# Mutating an antibody Fv against a ribbon-helix-helix protein

The binder covered a mostly helical surface on a putative DNA-binding ribbon-helix-helix protein from Alphaproteobacteria: a hydrophobic patch bordered by charged side chains and a short, arginine-bearing loop.

Target: MIRKHSVSLHGHRTSFSLEDAFYDELKSLAERNGKTLAQQIRIIDDTRRPEVNLSSAIRLAVLANMKDRLSQQGVA

Starting Fv: VH: EVQLVQSGAEVKKPGSSVKVSCKASGYTFTFDYMHWVRQAPGQGLEWIGEIDPENGKTNYNQKFKDRATLTVDKSTSTAYMELSSLRSEDTAVYYCARAKLTYQMLYLMDIWGQGTLVTVSS VL: DIQMTQSPSSVSASVGDRVTITCKASQGIRKVFAWYQQKPGKSPKLLIYAGNNLHSGVPSRFSDSGSGTDFTLTISSLQPEDFATYFCQQSYTDPYTFGGGTKVEIK

Predicted complex (target, then binder):
Amino acid sequence: MIRKHSVSLHGHRTSFSLEDAFYDELKSLAERNGKTLAQQIRIIDDTRRPEVNLSSAIRLAVLANMKDRLSQQGVA
Amino acid sequence: EVQLVQSGAEVKKPGSSVKVSCKASGYTFTFDYMHWVRQAPGQGLEWIGEIDPENGKTNYNQKFKDRATLTVDKSTSTAYMELSSLRSEDTAVYYCARAKLTYQMLYLMDIWGQGTLVTVSS
Amino acid sequence: DIQMTQSPSSVSASVGDRVTITCKASQGIRKVFAWYQQKPGKSPKLLIYAGNNLHSGVPSRFSDSGSGTDFTLTISSLQPEDFATYFCQQSYTDPYTFGGGTKVEIK
């Protein structure tokens, strides 16, 4: 279930492709941070390394969040 | 609590090697990269390299790639930095630091070891 | 390599003063930077990062700004415990590089 999505970053339209499960987790992450989806993606885009494309950066951000949640539950 | 505890100070002769250990506790050792950074007396910080404890994959500052070796022992949650062909300019405090990847895609050195002084004297 | 040029190298200030430290990257690094505090004889501590994010336990008198090449750390009201050396750091590309440091002294 990979879908193409489009978002405006810094006044430019940018597209990325994500599996539905990752997209849902990205939405959940944005909500928990009090950010719109576009704001959350902009944060990821502004802080990713240049060799990491946006889709990969988003997947890694979701992975990092999941690892943090596991550590907070004491399941390490 | 998350801790990085390093091995003790060492005095070495030029041309020898040193191996500094860094024992991690309080977090899942394989979840985060381990970095090594040094600080010569009265000077700033210099990045040596990083290792992924999960698979042992390394990435070195080009300046050190021929002399530095980073390794891990997952069974003891311990990272190692070995520096060979030592010279007097290698005299420094050597730090290990955990680099945590955040949901903001930023690698943060949020936990540092206490440092290991390596003195290279002729 | 991306050079991080930090200024001033030292500053002498009184308790309550506003202190500003600047860091300039030799090329654009977006917001992929952090600031560290180091007290004499101690390891560095992560302070603030990516332009708005205080690390846990860091007082709100610390702030930072910048994107691209020009970055600023500000202490709004200097306290005695802020006597330390401060380093900026980029993690945009390898090798990670640090500024030369700014020593903040209480006069």

All structures and outcomes here were computed, not measured, and real binding may differ. Numbering is sequential along each chain. Binder residues are marked VH or VL, and unmarked residues belong to the target. Each design was made from the template, the best design so far, and its mutations were kept only if it became the new template.

## Design 1

VH p.Gln104Leu + p.Met105Leu + p.Leu106Ile altered CDR-H3, where the glutamine touched Ile43 and Thr47, the methionine lay among Ile44, Arg48, Ala57, Leu60 and Ala61, and the leucine grazed Thr47. Computed binding was essentially unchanged, and the template stayed. Contacts with Ile43 and Ile44 disappeared, perhaps offset by VH Ile106 meeting Thr47 and VH Tyr103 reaching Ala61.

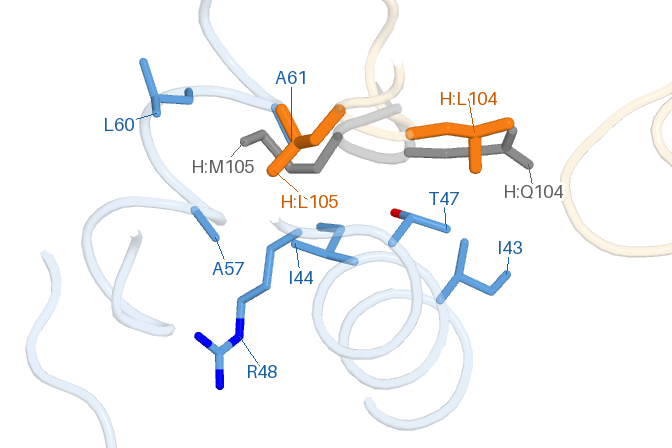
VH p.Gln104Leu + p.Met105Leu near Ile43, Ile44 and Leu60, with old side chains gray, new ones orange and target residues blue. These views use one predicted model apiece and draw its polar contacts as dashes; the text counts only contacts that most of the models share.

## Design 2

VH p.Gln104Thr + VL p.Arg30Lys + p.Val32Ala + p.Thr93Leu changed residues lying against Ile43, Asp46, Thr47 and, loosely, Pro50, respectively. The design was predicted to bind more tightly and became the template. VH Thr104 preserved the glutamine's contacts, while VL Lys30 hydrogen-bonded to the backbone of Asp45 instead of Arg48. VL Leu93 settled against Pro50, a nonpolar pairing that may have helped.

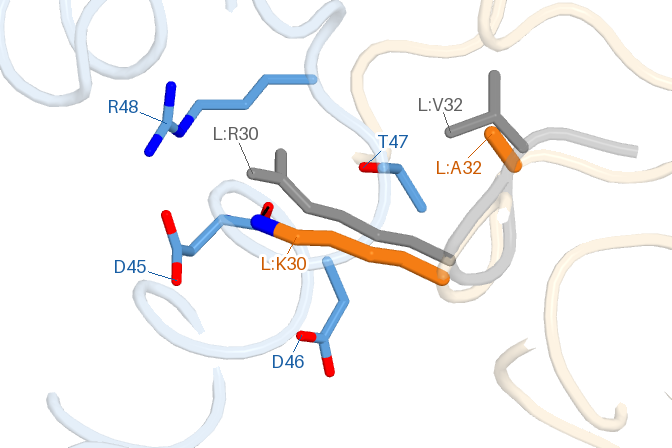
VL p.Arg30Lys + p.Val32Ala beside Asp45 through Arg48.

## Design 3

VH p.Thr28Ile + p.Thr102Ile + VL p.Asn53Met replaced three polar residues lacking steady target contacts. Computed binding went up, making this the template. VL Met53 reached Ile43, plausibly extending the hydrophobic interface, while VH Ile28 only brushed Ser71. The backbone hydrogen bond to Thr47 shifted from VH Thr104 to VH Met105.

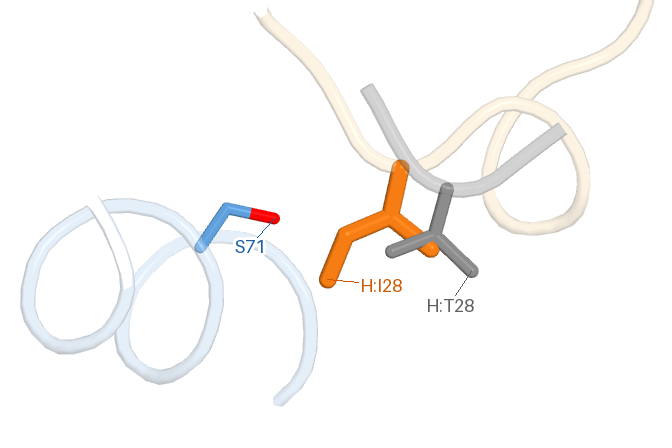
VH p.Thr28Ile near Ser71.

## Design 4

VH p.Leu106Val + VL p.Met53Pro + p.Ser91Asp + p.Tyr92Trp altered contacts with Thr47, Ile43, Arg49 (marginal) and Pro50. The set was predicted to destabilize the complex greatly. VL Asp91 formed a salt bridge with Arg49, but VL Asp94 lost its own. Both VL Pro53 and VH Thr104 were left without their Ile43 contact, a likely cost.

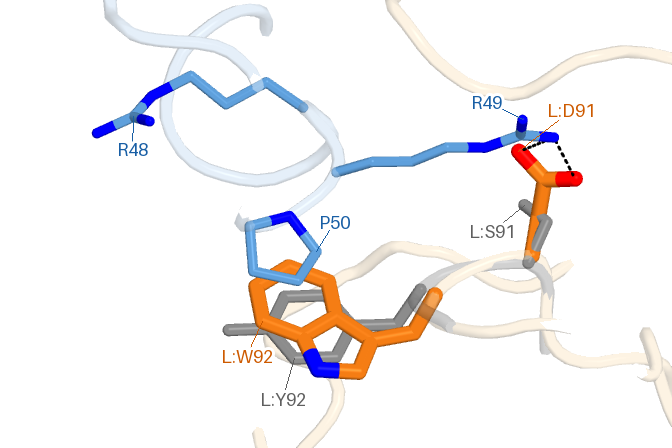
VL p.Ser91Asp + p.Tyr92Trp near Arg49 and Pro50.

## Design 5

In VH p.Thr104Asn + p.Leu106Ile + VL p.Lys30Phe + p.Ala50Ser, the lysine had engaged Asp45 and Asp46, and the others bordered Thr47. Predicted binding fell sharply. The Fv could not be placed reliably, leaving the cause unknown.

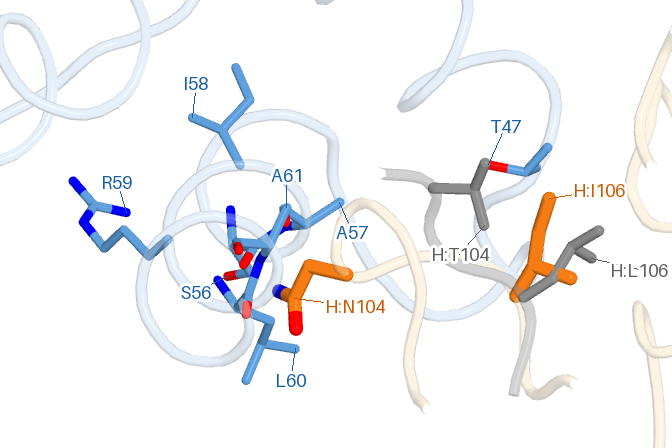
VH p.Thr104Asn + p.Leu106Ile overlaid on the template's pose, near Thr47 and Ala57.

## Design 6

VH p.Lys100Arg + VL p.Ile29Pro + p.Ala50Thr + p.Asp94Gly changed the lysine paired with Asp68, two peripheral residues and the aspartate paired with Arg49. This Fv was predicted to bind much worse. VH Arg100 kept its salt bridge, whereas glycine could form none. That loss probably contributed, along with lost contacts at Thr47 and Asp45.

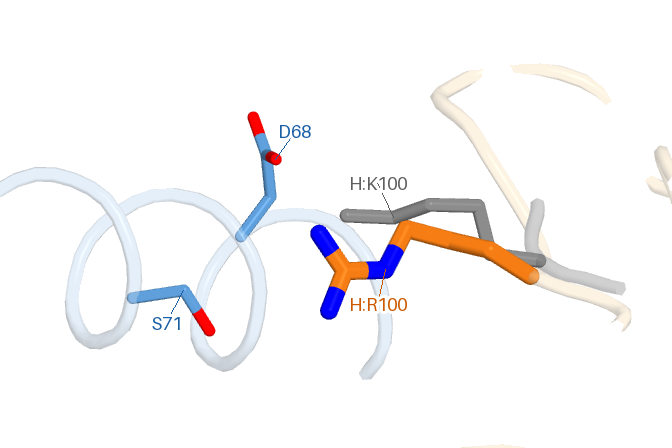
VH p.Lys100Arg beside Asp68 and Ser71.

## Design 7

VH p.Met105Ser + p.Leu108Ala + VL p.Lys30Arg + p.Ser91Tyr replaced the methionine on the hydrophobic patch, a noncontacting leucine, and neighbors of Asp46 and Arg49. Computed binding dropped steeply. VH Ser105 touched only Ala57, suggesting that a small polar residue left the patch uncovered. A new salt bridge from VL Arg30 to Asp45 did not rescue the design.

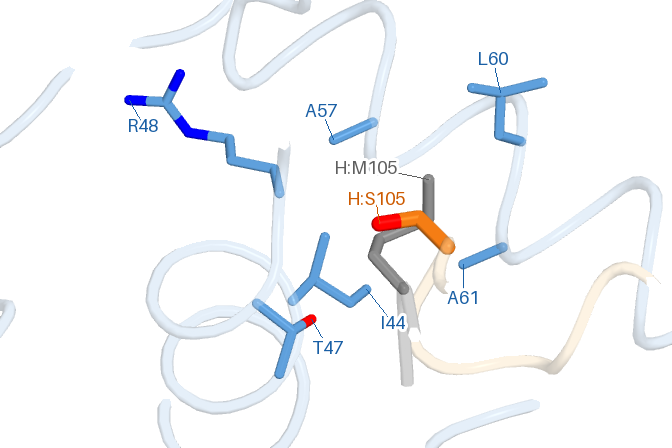
VH p.Met105Ser among Ile44, Ala57 and Leu60.

## Design 8

VH p.Lys100Arg + p.Leu101Phe + p.Met105Arg enlarged the residues facing Asp68, Ala64 and the hydrophobic patch. Weaker binding was predicted, although their contacts survived and VH Phe101 added Leu60. Arginine's long stem could mimic methionine, but its charge may have been costly in nonpolar surroundings.

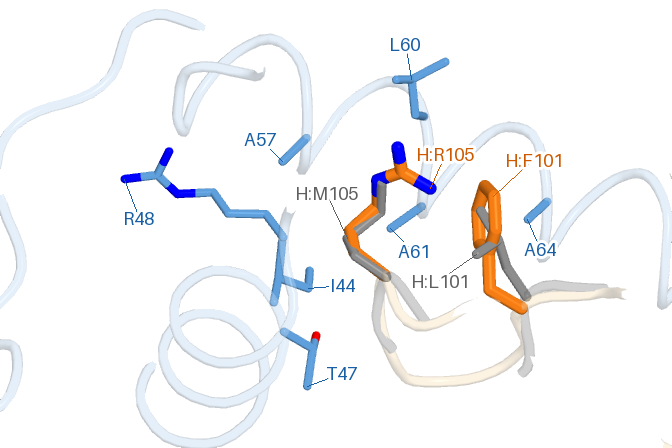
VH p.Leu101Phe + p.Met105Arg near Ile44, Leu60 and Ala64.

## Design 9

VH p.Ile28Thr + p.Thr104Gln + VL p.Leu93Thr restored starting residues at positions that grazed Ser71, touched Ile43 and Thr47, and covered Pro50. The reversions were predicted to destabilize the complex strongly. VL Thr93 left Pro50, and backbone hydrogen bonds from VH Tyr103 to Gln40 and VH Met105 to Thr47 vanished, though VH Gln104 bonded to Thr47. This supported a role for VL Leu93 without isolating it.

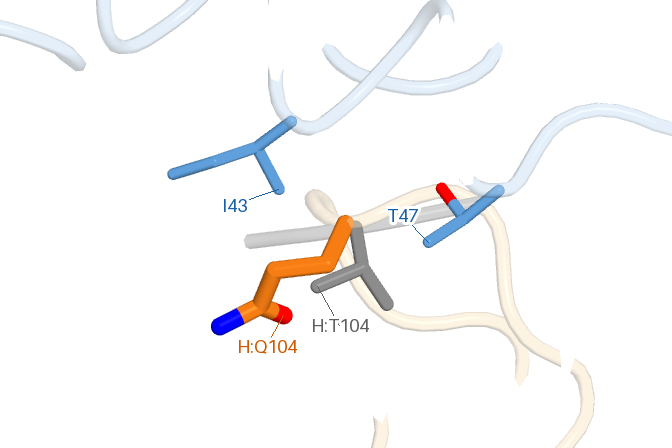
VH p.Thr104Gln beside Ile43 and Thr47.

## Design 10

VH p.Phe31Trp + VL p.Lys31His + p.Met53Thr + p.Tyr92Val changed the ring against Lys67 and Leu70 and the partners of Asp46, Ile43 and Pro50. Computed binding went far down. The tryptophan retained both contacts, but all three VL positions loosened or lost theirs, making them the likelier cause.

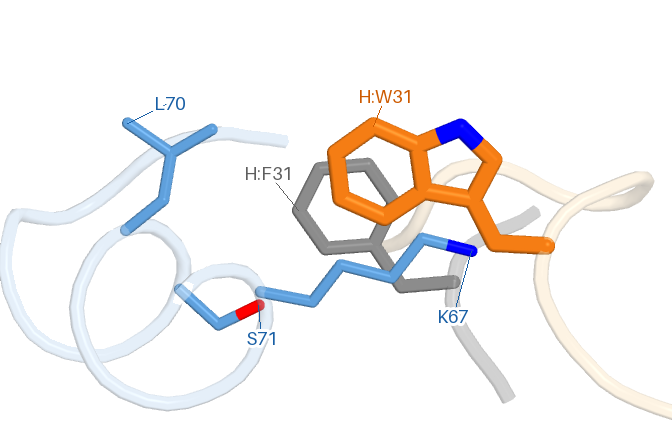
VH p.Phe31Trp near Lys67 and Leu70.

## Design 11

VH p.Phe31Tyr + p.Leu106Val + VL p.Ile29Leu made conservative swaps facing Lys67 and Leu70, Thr47, and the edge of Asp46. The design was predicted to bind more weakly. VH Tyr31 lost Leu70 and VH Leu101 lost Ala64, suggesting a looser fit along that helix.

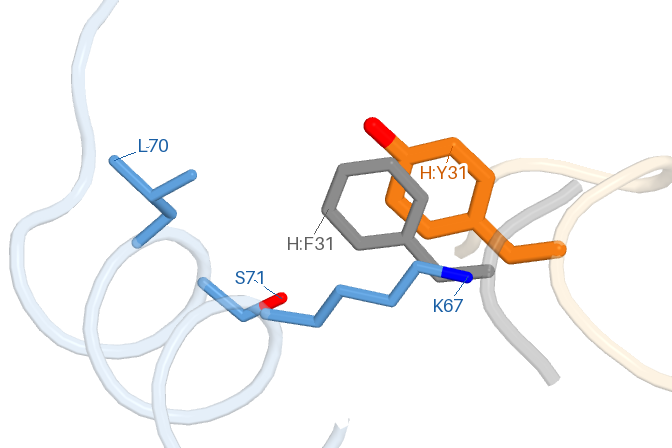
VH p.Phe31Tyr near Lys67 and Leu70.

## Design 12

VH p.Met105Ile + VL p.Ala32Gln + p.Met53Leu + p.Tyr92Trp altered the patch-covering methionine, an alanine skimming Asp46 and Thr47, and the partners of Ile43 and Pro50. Much worse binding was predicted. No dependable arrangement of the complex emerged, so contacts could not explain why.

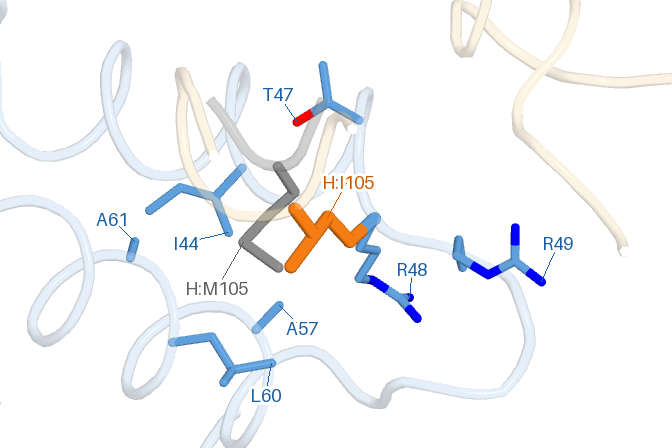
VH p.Met105Ile with Ile44, Thr47 and Leu60.

## Design 13

VH p.Met105Ile + VL p.Lys31Val + p.Ala32Val + p.Met53Asn changed the same VH methionine and residues facing Asp46, Thr47 and Ile43. Computed binding went down. VH Ile105 lost Ile44, as leucine had without net penalty in design 1. The lost backbone bond from VL position 31 to Asp46, or VL Asn53 leaving Ile43, may therefore have mattered more.

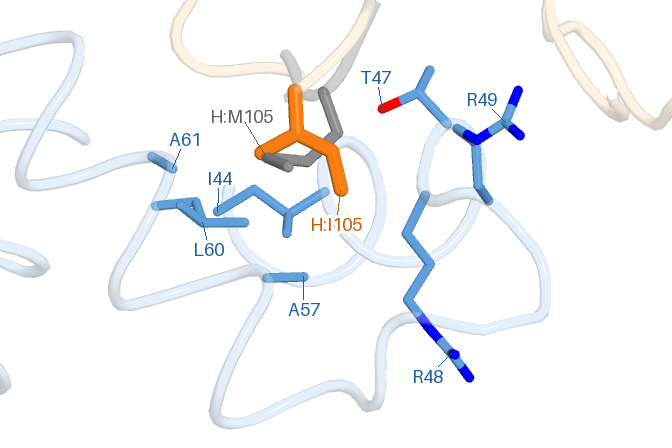
VH p.Met105Ile with Ile44, Ala57 and Ala61.

## Design 14

VH p.Leu101Trp + p.Thr104Arg + VL p.Tyr92Phe replaced residues resting on Ala64, on Ile43 and Thr47, and on Pro50. The Fv was predicted to bind far more weakly. Tryptophan added Leu60, Leu63 and Lys67, but VH Arg104 found no steady partner, and VH Tyr103 lost Leu29, Asn33 and Gln40. The added bulk probably displaced CDR-H3.

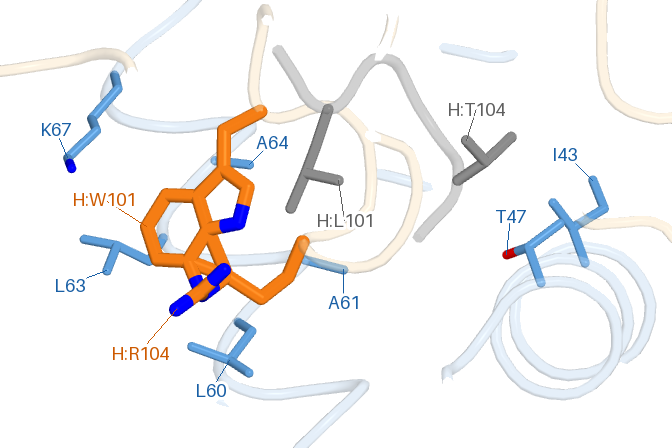
VH p.Leu101Trp + p.Thr104Arg near Ile43, Thr47 and Ala64.

## Design 15

VH p.Phe31His + VL p.Lys30Tyr + p.Asp94Tyr exchanged the ring on Lys67 and Leu70, the lysine at Asp45 and Asp46, and the acid bridging to Arg49. Computed binding fell heavily. Tyrosine could not supply that salt bridge, but the modelled placement was too uncertain to assign a cause.

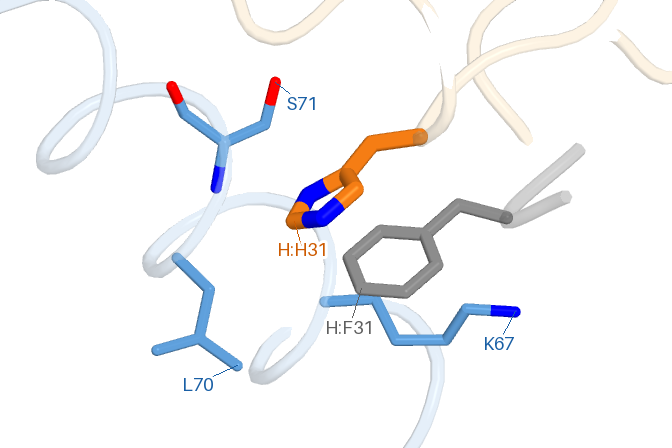
VH p.Phe31His with Lys67 and Leu70.

## Design 16

VH p.Tyr103Thr + VL p.Lys31Arg + p.Tyr96Asp replaced the ring against Leu29 and Asn33 and the hydrogen-bond partners of Asp46 and Arg49. The combination was predicted to bind worse. Both new VL residues formed salt bridges, but VL Arg31 approached the like-charged Arg42 and VH Thr103 no longer reached Leu29. These costs may have outweighed the added pairings.

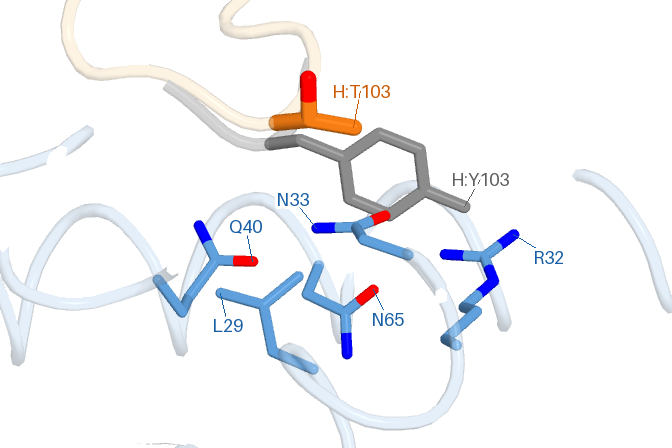
VH p.Tyr103Thr near Leu29, Asn33 and Gln40.

## What the predictions favored

Design 3 was the best overall, predicted to bind far better than the start, with a moderately confident interface. It carried VH p.Thr28Ile + p.Thr102Ile + p.Gln104Thr + VL p.Arg30Lys + p.Val32Ala + p.Asn53Met + p.Thr93Leu.

Final Fv: VH: EVQLVQSGAEVKKPGSSVKVSCKASGYIFTFDYMHWVRQAPGQGLEWIGEIDPENGKTNYNQKFKDRATLTVDKSTSTAYMELSSLRSEDTAVYYCARAKLIYTMLYLMDIWGQGTLVTVSS VL: DIQMTQSPSSVSASVGDRVTITCKASQGIKKAFAWYQQKPGKSPKLLIYAGNMLHSGVPSRFSDSGSGTDFTLTISSLQPEDFATYFCQQSYLDPYTFGGGTKVEIK

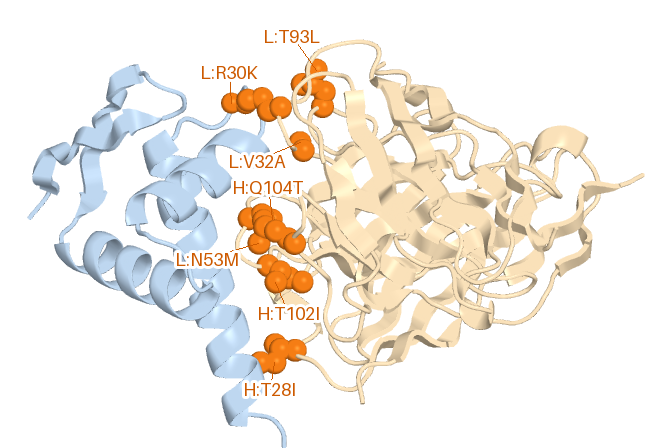
The final complex, with the target pale blue, the binder pale orange and mutated side chains as orange spheres.

Because mutations always came in groups, preferences at single positions remained inferences. In CDR-H3, the predictions favored a long, uncharged side chain at VH 105 (methionine, with leucine apparently tolerated), an aromatic at VH 103 reaching Leu29, compact threonine at VH 104 and leucine at VH 101. Around that core, they favored nonpolar surfaces: VH Phe31 on Lys67 and Leu70, VL Met53 on Ile43, and VL Tyr92 and VL Leu93 on Pro50. The favored polar contacts paired VH Lys100 with Asp68, VL Asp94 with Arg49, and VL Lys30 and VL Lys31 with Asp45 and Asp46.

The predictions disfavored designs that put a small polar or charged residue on the hydrophobic patch, crowded CDR-H3, or gained salt bridges while giving up existing packing.